# Fitting a nanobody to regX3

The target was sensory transduction protein regX3 from Planctomycetia: MTHILVAEDSFALANLLDFVLKSAGFEVDLRRTGGAALKAGMERSYDLILLDQQMPLLTGVGVIEALRTDGPNQSTPIFLCTAKTHELDLEDIQGRLAVTDIFHKPFSPKNLVERLKTAIPVAANG

The starting binder was a nanobody (VHH): QVQLQESGGGLVQAGGSLRLSCAASGNTFSIYLMGWYRQAPGKERELVASITTDGIALYADSVKGRFTISRDNAKNTVYLQMNSLKPEDTAVYYCAAIEVRWTPDGFLFDGPKQYWGQGTQVTVSS

The site combined a helical stretch of the target, F11 to S23, with its nearby P106–P109 segment. Much of this surface was nonpolar, although target N15 offered an amide for hydrogen bonding. All three CDR loops of the nanobody touched the site, as did its framework residues Y37 and W116. Numbering runs sequentially along each chain and follows no antibody scheme.

All structures and changes in binding were computed, not measured. Each candidate was made from the best design so far, called the baseline, and compared with it.

## The CDR loops across the site

The Y32W/F107E candidate looked, in prediction, like a better binder than the starting design. In CDR1, Y32 had rested against target L16, and the larger tryptophan reached target F19 as well. In CDR3, glutamate kept the contacts that binder F107 had made with target F107 and S108. Broader nonpolar coverage by W32 was a plausible reason for the gain, though neither mutation was tested alone. Both entered the baseline.

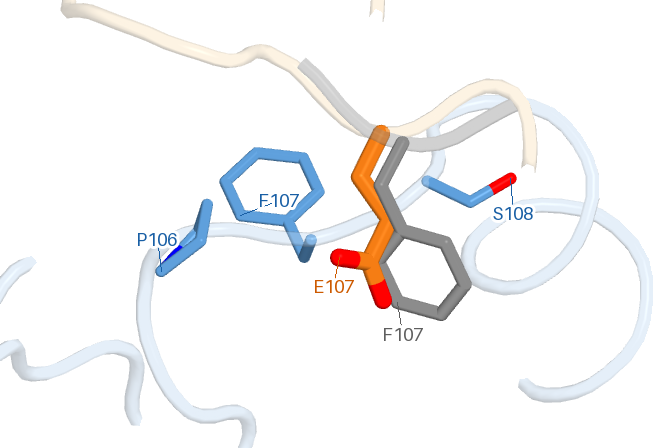
Binder F107E beside target P106, F107 and S108, with the old side chain in gray, the new one in orange and target residues in blue. Here and below, any dashes link polar atoms that lie close in one sampled model; only those that persist from model to model count as bonds in the text.

Modeling suggested that W102F and P112T, both in CDR3, loosened binding. Binder W102 had lain against target P109, and binder P112 against target A12, L13 and L16. The candidate could not be placed reliably, so its new contacts were unknown. A smaller aromatic ring, or a polar side chain in place of rigid proline, may have weakened the loop's hold. The baseline was kept.

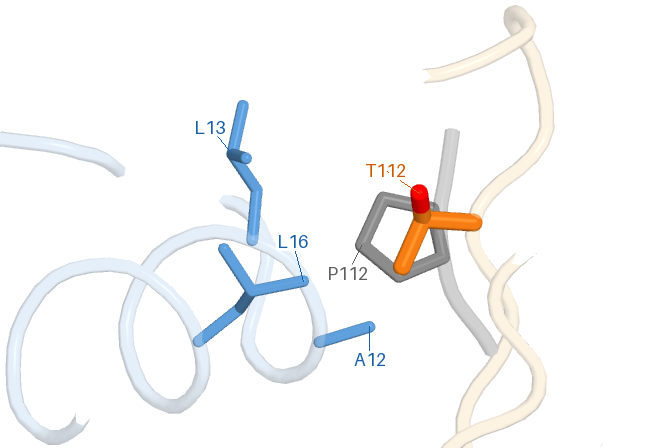
Binder P112T with target A12, L13 and L16.

With L33R in CDR1 and G106H in CDR3, binding was predicted to weaken greatly. Binder L33 had packed against target F19, while G106 had only grazed target F107, S108 and P109. No dependable complex emerged. Arginine would bring a charge to a nonpolar contact, and histidine would add bulk where the loop may have needed glycine's flexibility. Neither was retained.

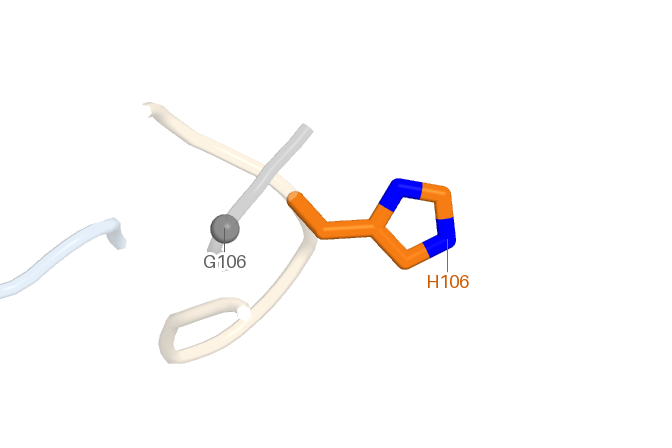
Binder G106H, with no target residue near enough to be drawn.

The T52S/I56R candidate, altered in CDR2, looked like a better binder than the baseline in the model. Serine preserved threonine's contact with target F19. Arginine, like isoleucine, only brushed F19, but it also extended toward target S23. Elsewhere, binder V100 and L108 regained contacts with target L16 seen in the starting design. A long polar side chain may have suited this edge of the site, although such light contact did not establish a cause. Both mutations were carried forward.

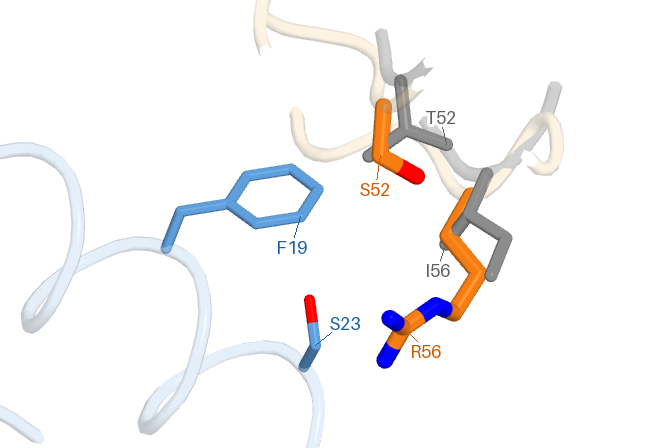
Binder T52S and I56R with target F19 and S23.

## CDR3 and the helix around target N15

The modeled complex suggested that I98Y and P112V, both in CDR3, loosened binding. Binder I98 had touched target N15; tyrosine kept that contact, added a hydrogen bond to it and reached target A12. Valine retained proline's contacts with target A12 and L16 but lost L13. Binder E107 also left target F107 and S108, and binder L108 left target L16. The new hydrogen bond apparently did not repay the lost packing, and the baseline stood.

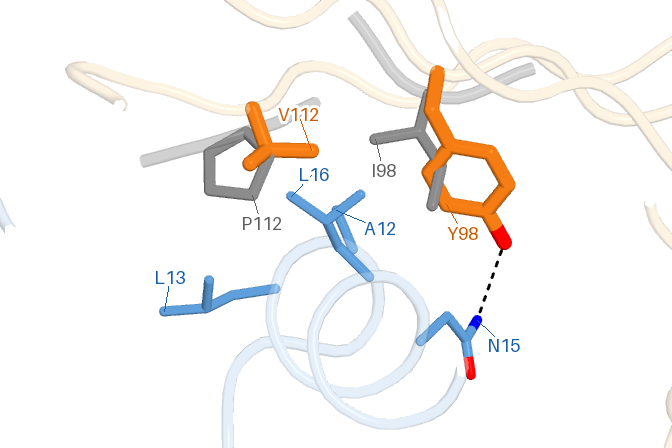
Binder P112V and I98Y with target A12, L13, N15 and L16.

When I98Y was paired with A57T in CDR2, binding was expected to weaken. Binder A57 had made no lasting contact, and threonine only skimmed target F19 and S23. Y98 again hydrogen-bonded to target N15, but binder Y37 and Q114 lost their own bonds to it, and binder L108 lost target P109. Here tyrosine may have displaced existing partners of the amide. The pair was set aside.

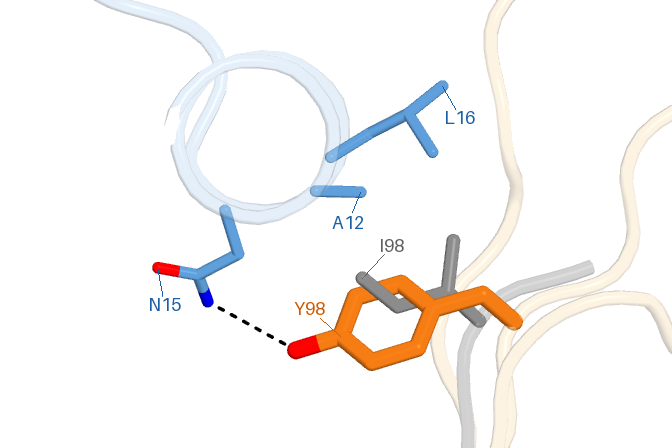
Binder I98Y with target A12, N15 and L16.

The A57T/P112V candidate was modeled as a worse binder than the baseline. Position 57 stayed out of steady contact, while V112 held target A12 and L13 but lost L16. CDR3 contacts were redistributed: binder E107 left target F107 and S108, binder L108 traded target L16 for S108, and binder F109 gained target L16 and F107. Proline may therefore have helped set the shape of the loop. Every pairing of A57T, I98Y and P112V had fallen short of this baseline, so no single one explained all the losses, and none was adopted.

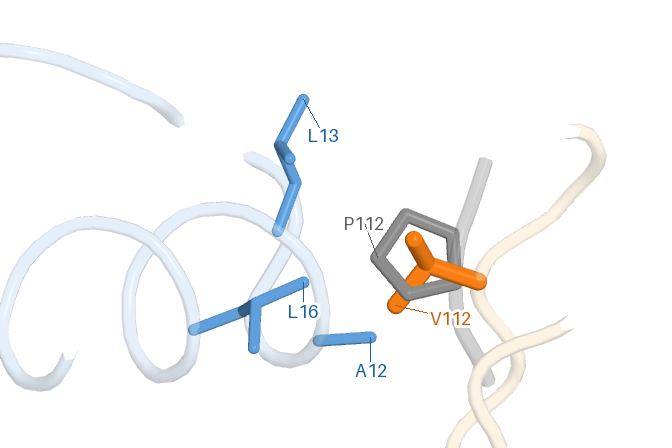
Binder P112V with target A12, L13 and L16.

The modeled complex suggested that E107I and Q114I, both in CDR3, tightened binding greatly. Binder E107 had lain against target P106, F107 and S108, whereas isoleucine settled on target P109. I114 kept glutamine's packing on target F11 and A12 but gave up its hydrogen bond to N15.

The changes spread across the interface. Binder W32 gained target V20, binder L33 gained target L16, and binder Y37 gained target F11. Meanwhile binder I98, W102 and L108 lost target N15, P109 and L16, respectively. Placing nonpolar side chains on nonpolar surface probably outweighed the lost hydrogen bond, although the credit could not be divided between the mutations. This candidate became the baseline.

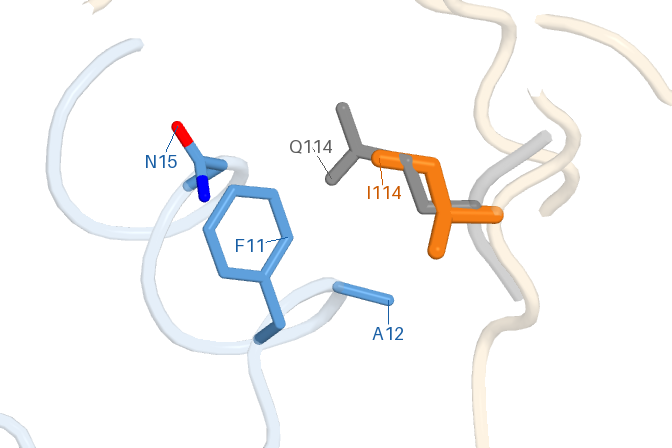
Binder Q114I with target F11, A12 and N15.

With I107L and P112R introduced, binding was predicted to weaken sharply. Leucine still met target P109, as isoleucine had. Arginine, however, made no stable contact where proline had covered target A12, L13 and L16, and binder D110 lost target P106. The likelier cause was a long, charged side chain at a compact hydrophobic contact. Both mutations were dropped.

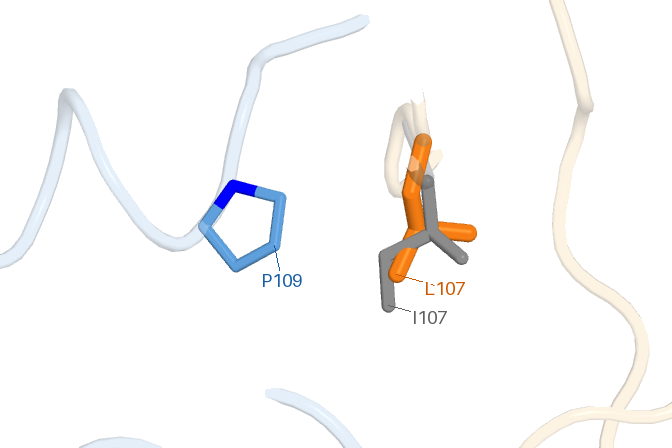
Binder I107L with target P109.

The I98Y/P112V pair, tried on the updated baseline, looked neither better nor worse in prediction. Binder I98 now rested on target A12 and L16; tyrosine kept both and added packing and a hydrogen bond to target N15. Valine matched proline's contacts with target A12, L13 and L16. Binder Y37 lost target F11 and binder V100 lost target L16, perhaps offsetting the gains. The pair was not adopted, but it showed that the cost of a change could depend on the surrounding sequence.

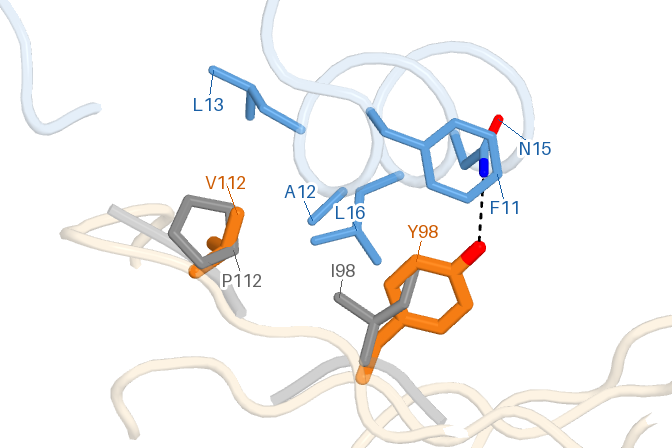
Binder I98Y and P112V with target F11, A12, L13, N15 and L16.

Modeling suggested that S30N in CDR1, together with P112V, loosened binding greatly. Neither serine nor asparagine at position 30 touched the target steadily, and V112 still covered target A12, L13 and L16, so the local contacts did not explain the result. Farther away, binder I107 gained target L16 and F107, including a backbone hydrogen bond to the latter. Binder L33 lost target L16, however, and binder I98 lost target A12 and L16. A looser fit along the helix may have been responsible. The baseline was unchanged.

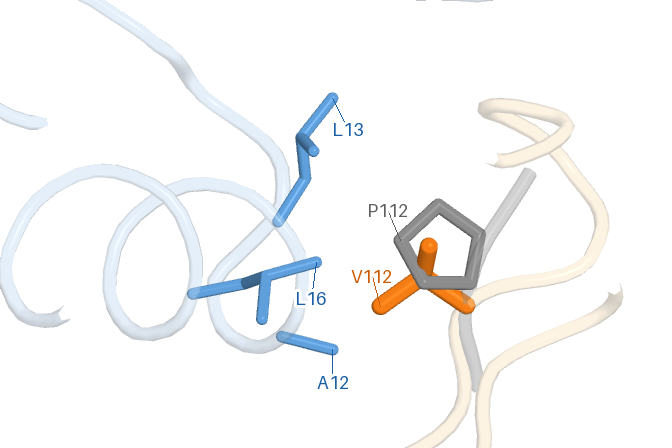
Binder P112V beside target A12, L13 and L16.

## The surface between target F19 and P109

When R56G and I107F were introduced, predicted binding became much weaker. In the baseline, binder R56 packed against target S23 and hydrogen-bonded to its backbone, while binder I107 touched target P109. The candidate gave no trustworthy arrangement. Glycine could not supply arginine's side-chain bond, and phenylalanine may have been an awkward fit in this version of CDR3, but the effects could not be separated. Neither mutation was kept.

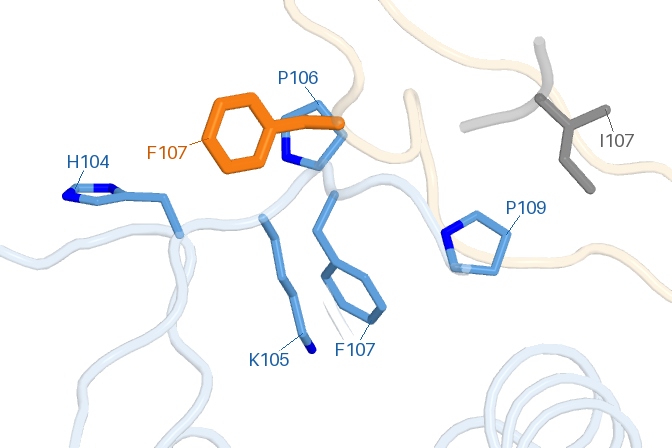
Binder I107F, laid onto the earlier design's pose, with target H104, K105, P106, F107 and P109.

The L33F/I98L candidate looked like a far worse binder in the model. Binder L33 had contacted target L16 and F19, and binder I98 had contacted target A12 and L16. Where their replacements sat was uncertain, because the complex could not be modeled with confidence. Both were still hydrophobic, which suggested that size or branching mattered as well as polarity. The baseline remained.

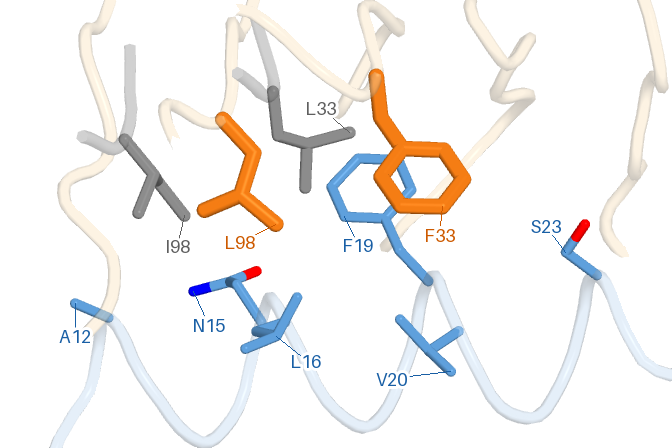
Binder I98L and L33F with target A12, N15, L16, F19, V20 and S23.

Computation suggested that V100I and F109I, both in CDR3, loosened binding greatly. Binder V100 had touched target L16. Binder F109 by now bridged both parts of the site, lying against target L13, L16, L17, V20, F107 and P109 and sharing a backbone hydrogen bond with target F107. The candidate had no reliable placement and was discarded. Isoleucine probably could not fill the space of the aromatic ring, though added bulk at position 100 may also have contributed.

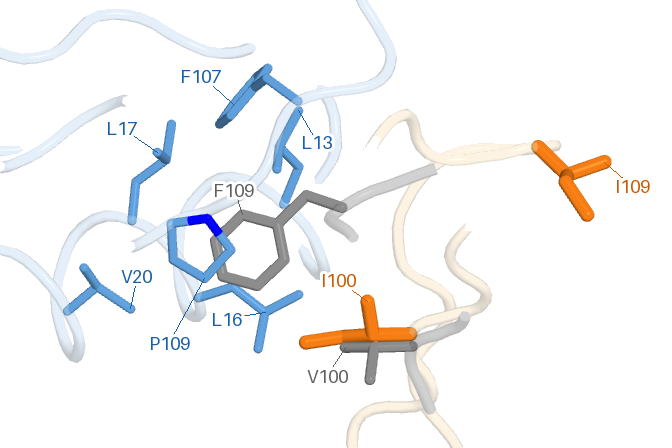
Binder F109I and V100I, laid onto the earlier design's pose, with target L13, L16, L17, V20, F107 and P109.

With L33I in CDR1 and L108Y in CDR3, binding was expected to weaken greatly. I33 kept target F19 but lost L16. Binder L108 had touched target F107 and S108, whereas tyrosine reached target L13, P106, F107 and P109 and formed a backbone hydrogen bond with F107.

The nanobody also shifted. Its W102 gained target L16 and P109, and its I107 moved from target P109 to P106, while its I98 lost target L16 and its F109 lost target L13. Tyrosine may have won its contacts by competing for surface that its neighbors already covered well. The pair was not carried forward.

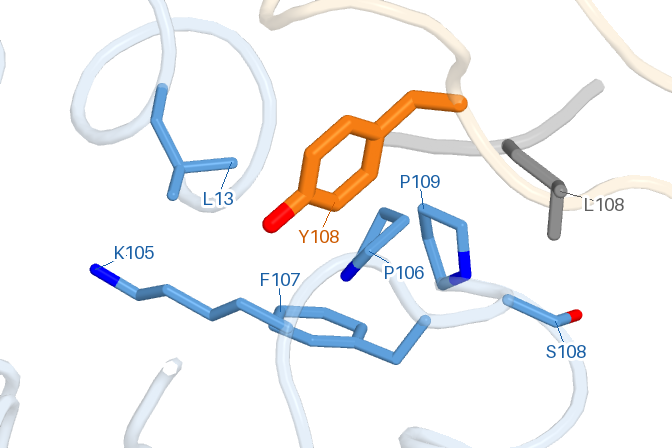
Binder L108Y with target L13, K105, P106, F107, S108 and P109.

The I98G/F109Y candidate was predicted to be a much poorer binder than the baseline. Glycine removed the side chain that had met target A12 and L16. Tyrosine added a hydroxyl to a ring that had sat among nonpolar target residues such as L13, L17 and V20. Either a cavity or a buried polar group could have been costly, but no convincing complex was available to distinguish them. The baseline was retained.

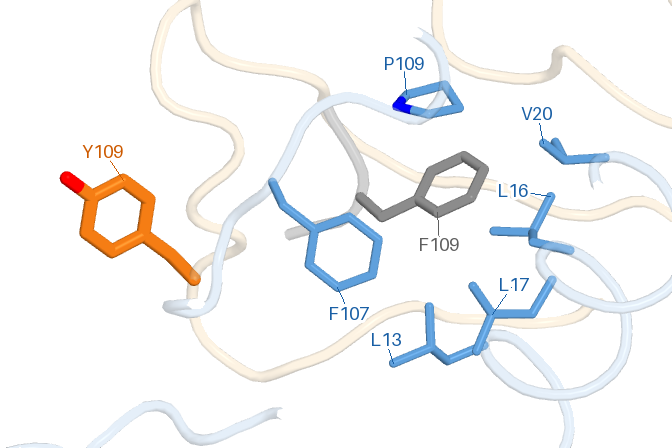
Binder F109Y, laid onto the earlier design's pose, with target L13, L16, L17, V20, F107 and P109.

The modeled complex suggested that I107F and F109L loosened binding. Binder F107 kept target P109 and added L16. Binder L109 preserved the backbone hydrogen bond and much of the ring's packing, but exchanged target L13 and V20 for target S108 and L112. Binder L33 lost target L16, and binder I98 lost target A12 and L16. The decline was milder than in the candidates with isoleucine or tyrosine at 109, hinting that leucine was a partial substitute, although the accompanying mutations differed. Neither change was adopted.

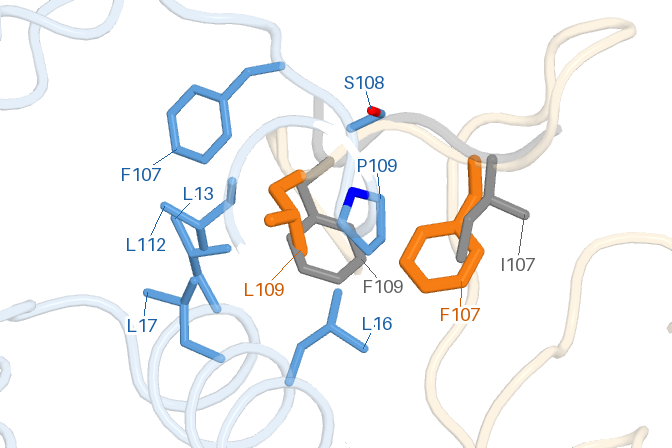
Binder F109L and I107F with target L13, L16, L17, F107, S108, P109 and L112.

## The whole interface

The best design carried Y32W, T52S, I56R, F107I (by way of glutamate) and Q114I. It was predicted to bind far better than the starting nanobody, and its interface was modeled with confidence.

Its sequence was: QVQLQESGGGLVQAGGSLRLSCAASGNTFSIWLMGWYRQAPGKERELVASISTDGRALYADSVKGRFTISRDNAKNTVYLQMNSLKPEDTAVYYCAAIEVRWTPDGILFDGPKIYWGQGTQVTVSS

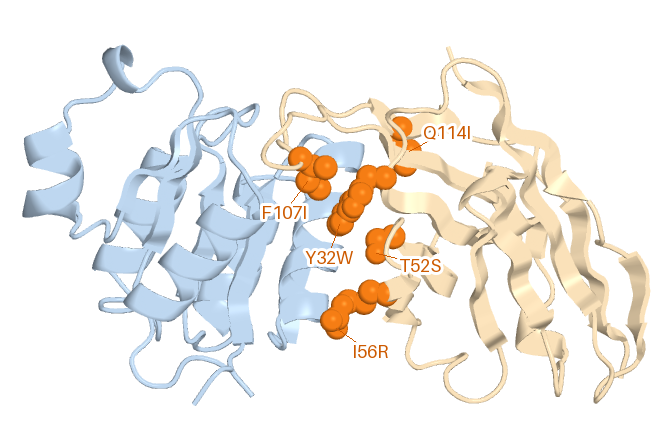
The final complex, with the target in pale blue, the binder in pale orange and side chains that differ from the start as orange spheres.

The predictions favored a closely fitted nonpolar surface over the target helix. Binder W32 and L33 covered target L16 and F19; binder I98, V100 and P112 gathered around target A12, L13 and L16; and binder I114 and W116 covered target F11. Phenylalanine at binder position 109 linked the helix to the target's P106–P109 segment, supported by binder I107 and L108. Polar side chains found hydrogen-bond partners toward the edges, binder Y37 at target N15 and binder R56 at the backbone of target S23.

Because mutations came in pairs, the preference at any one position remained an inference. With that limit, the predictions favored keeping leucine at 33, isoleucine at 98, phenylalanine at 109 and proline at 112 in the binder. They argued against arginine at 33 or 112, glycine at 56 or 98, and larger side chains at 98 or 108 that gained contacts of their own while their neighbors lost hold of the helix.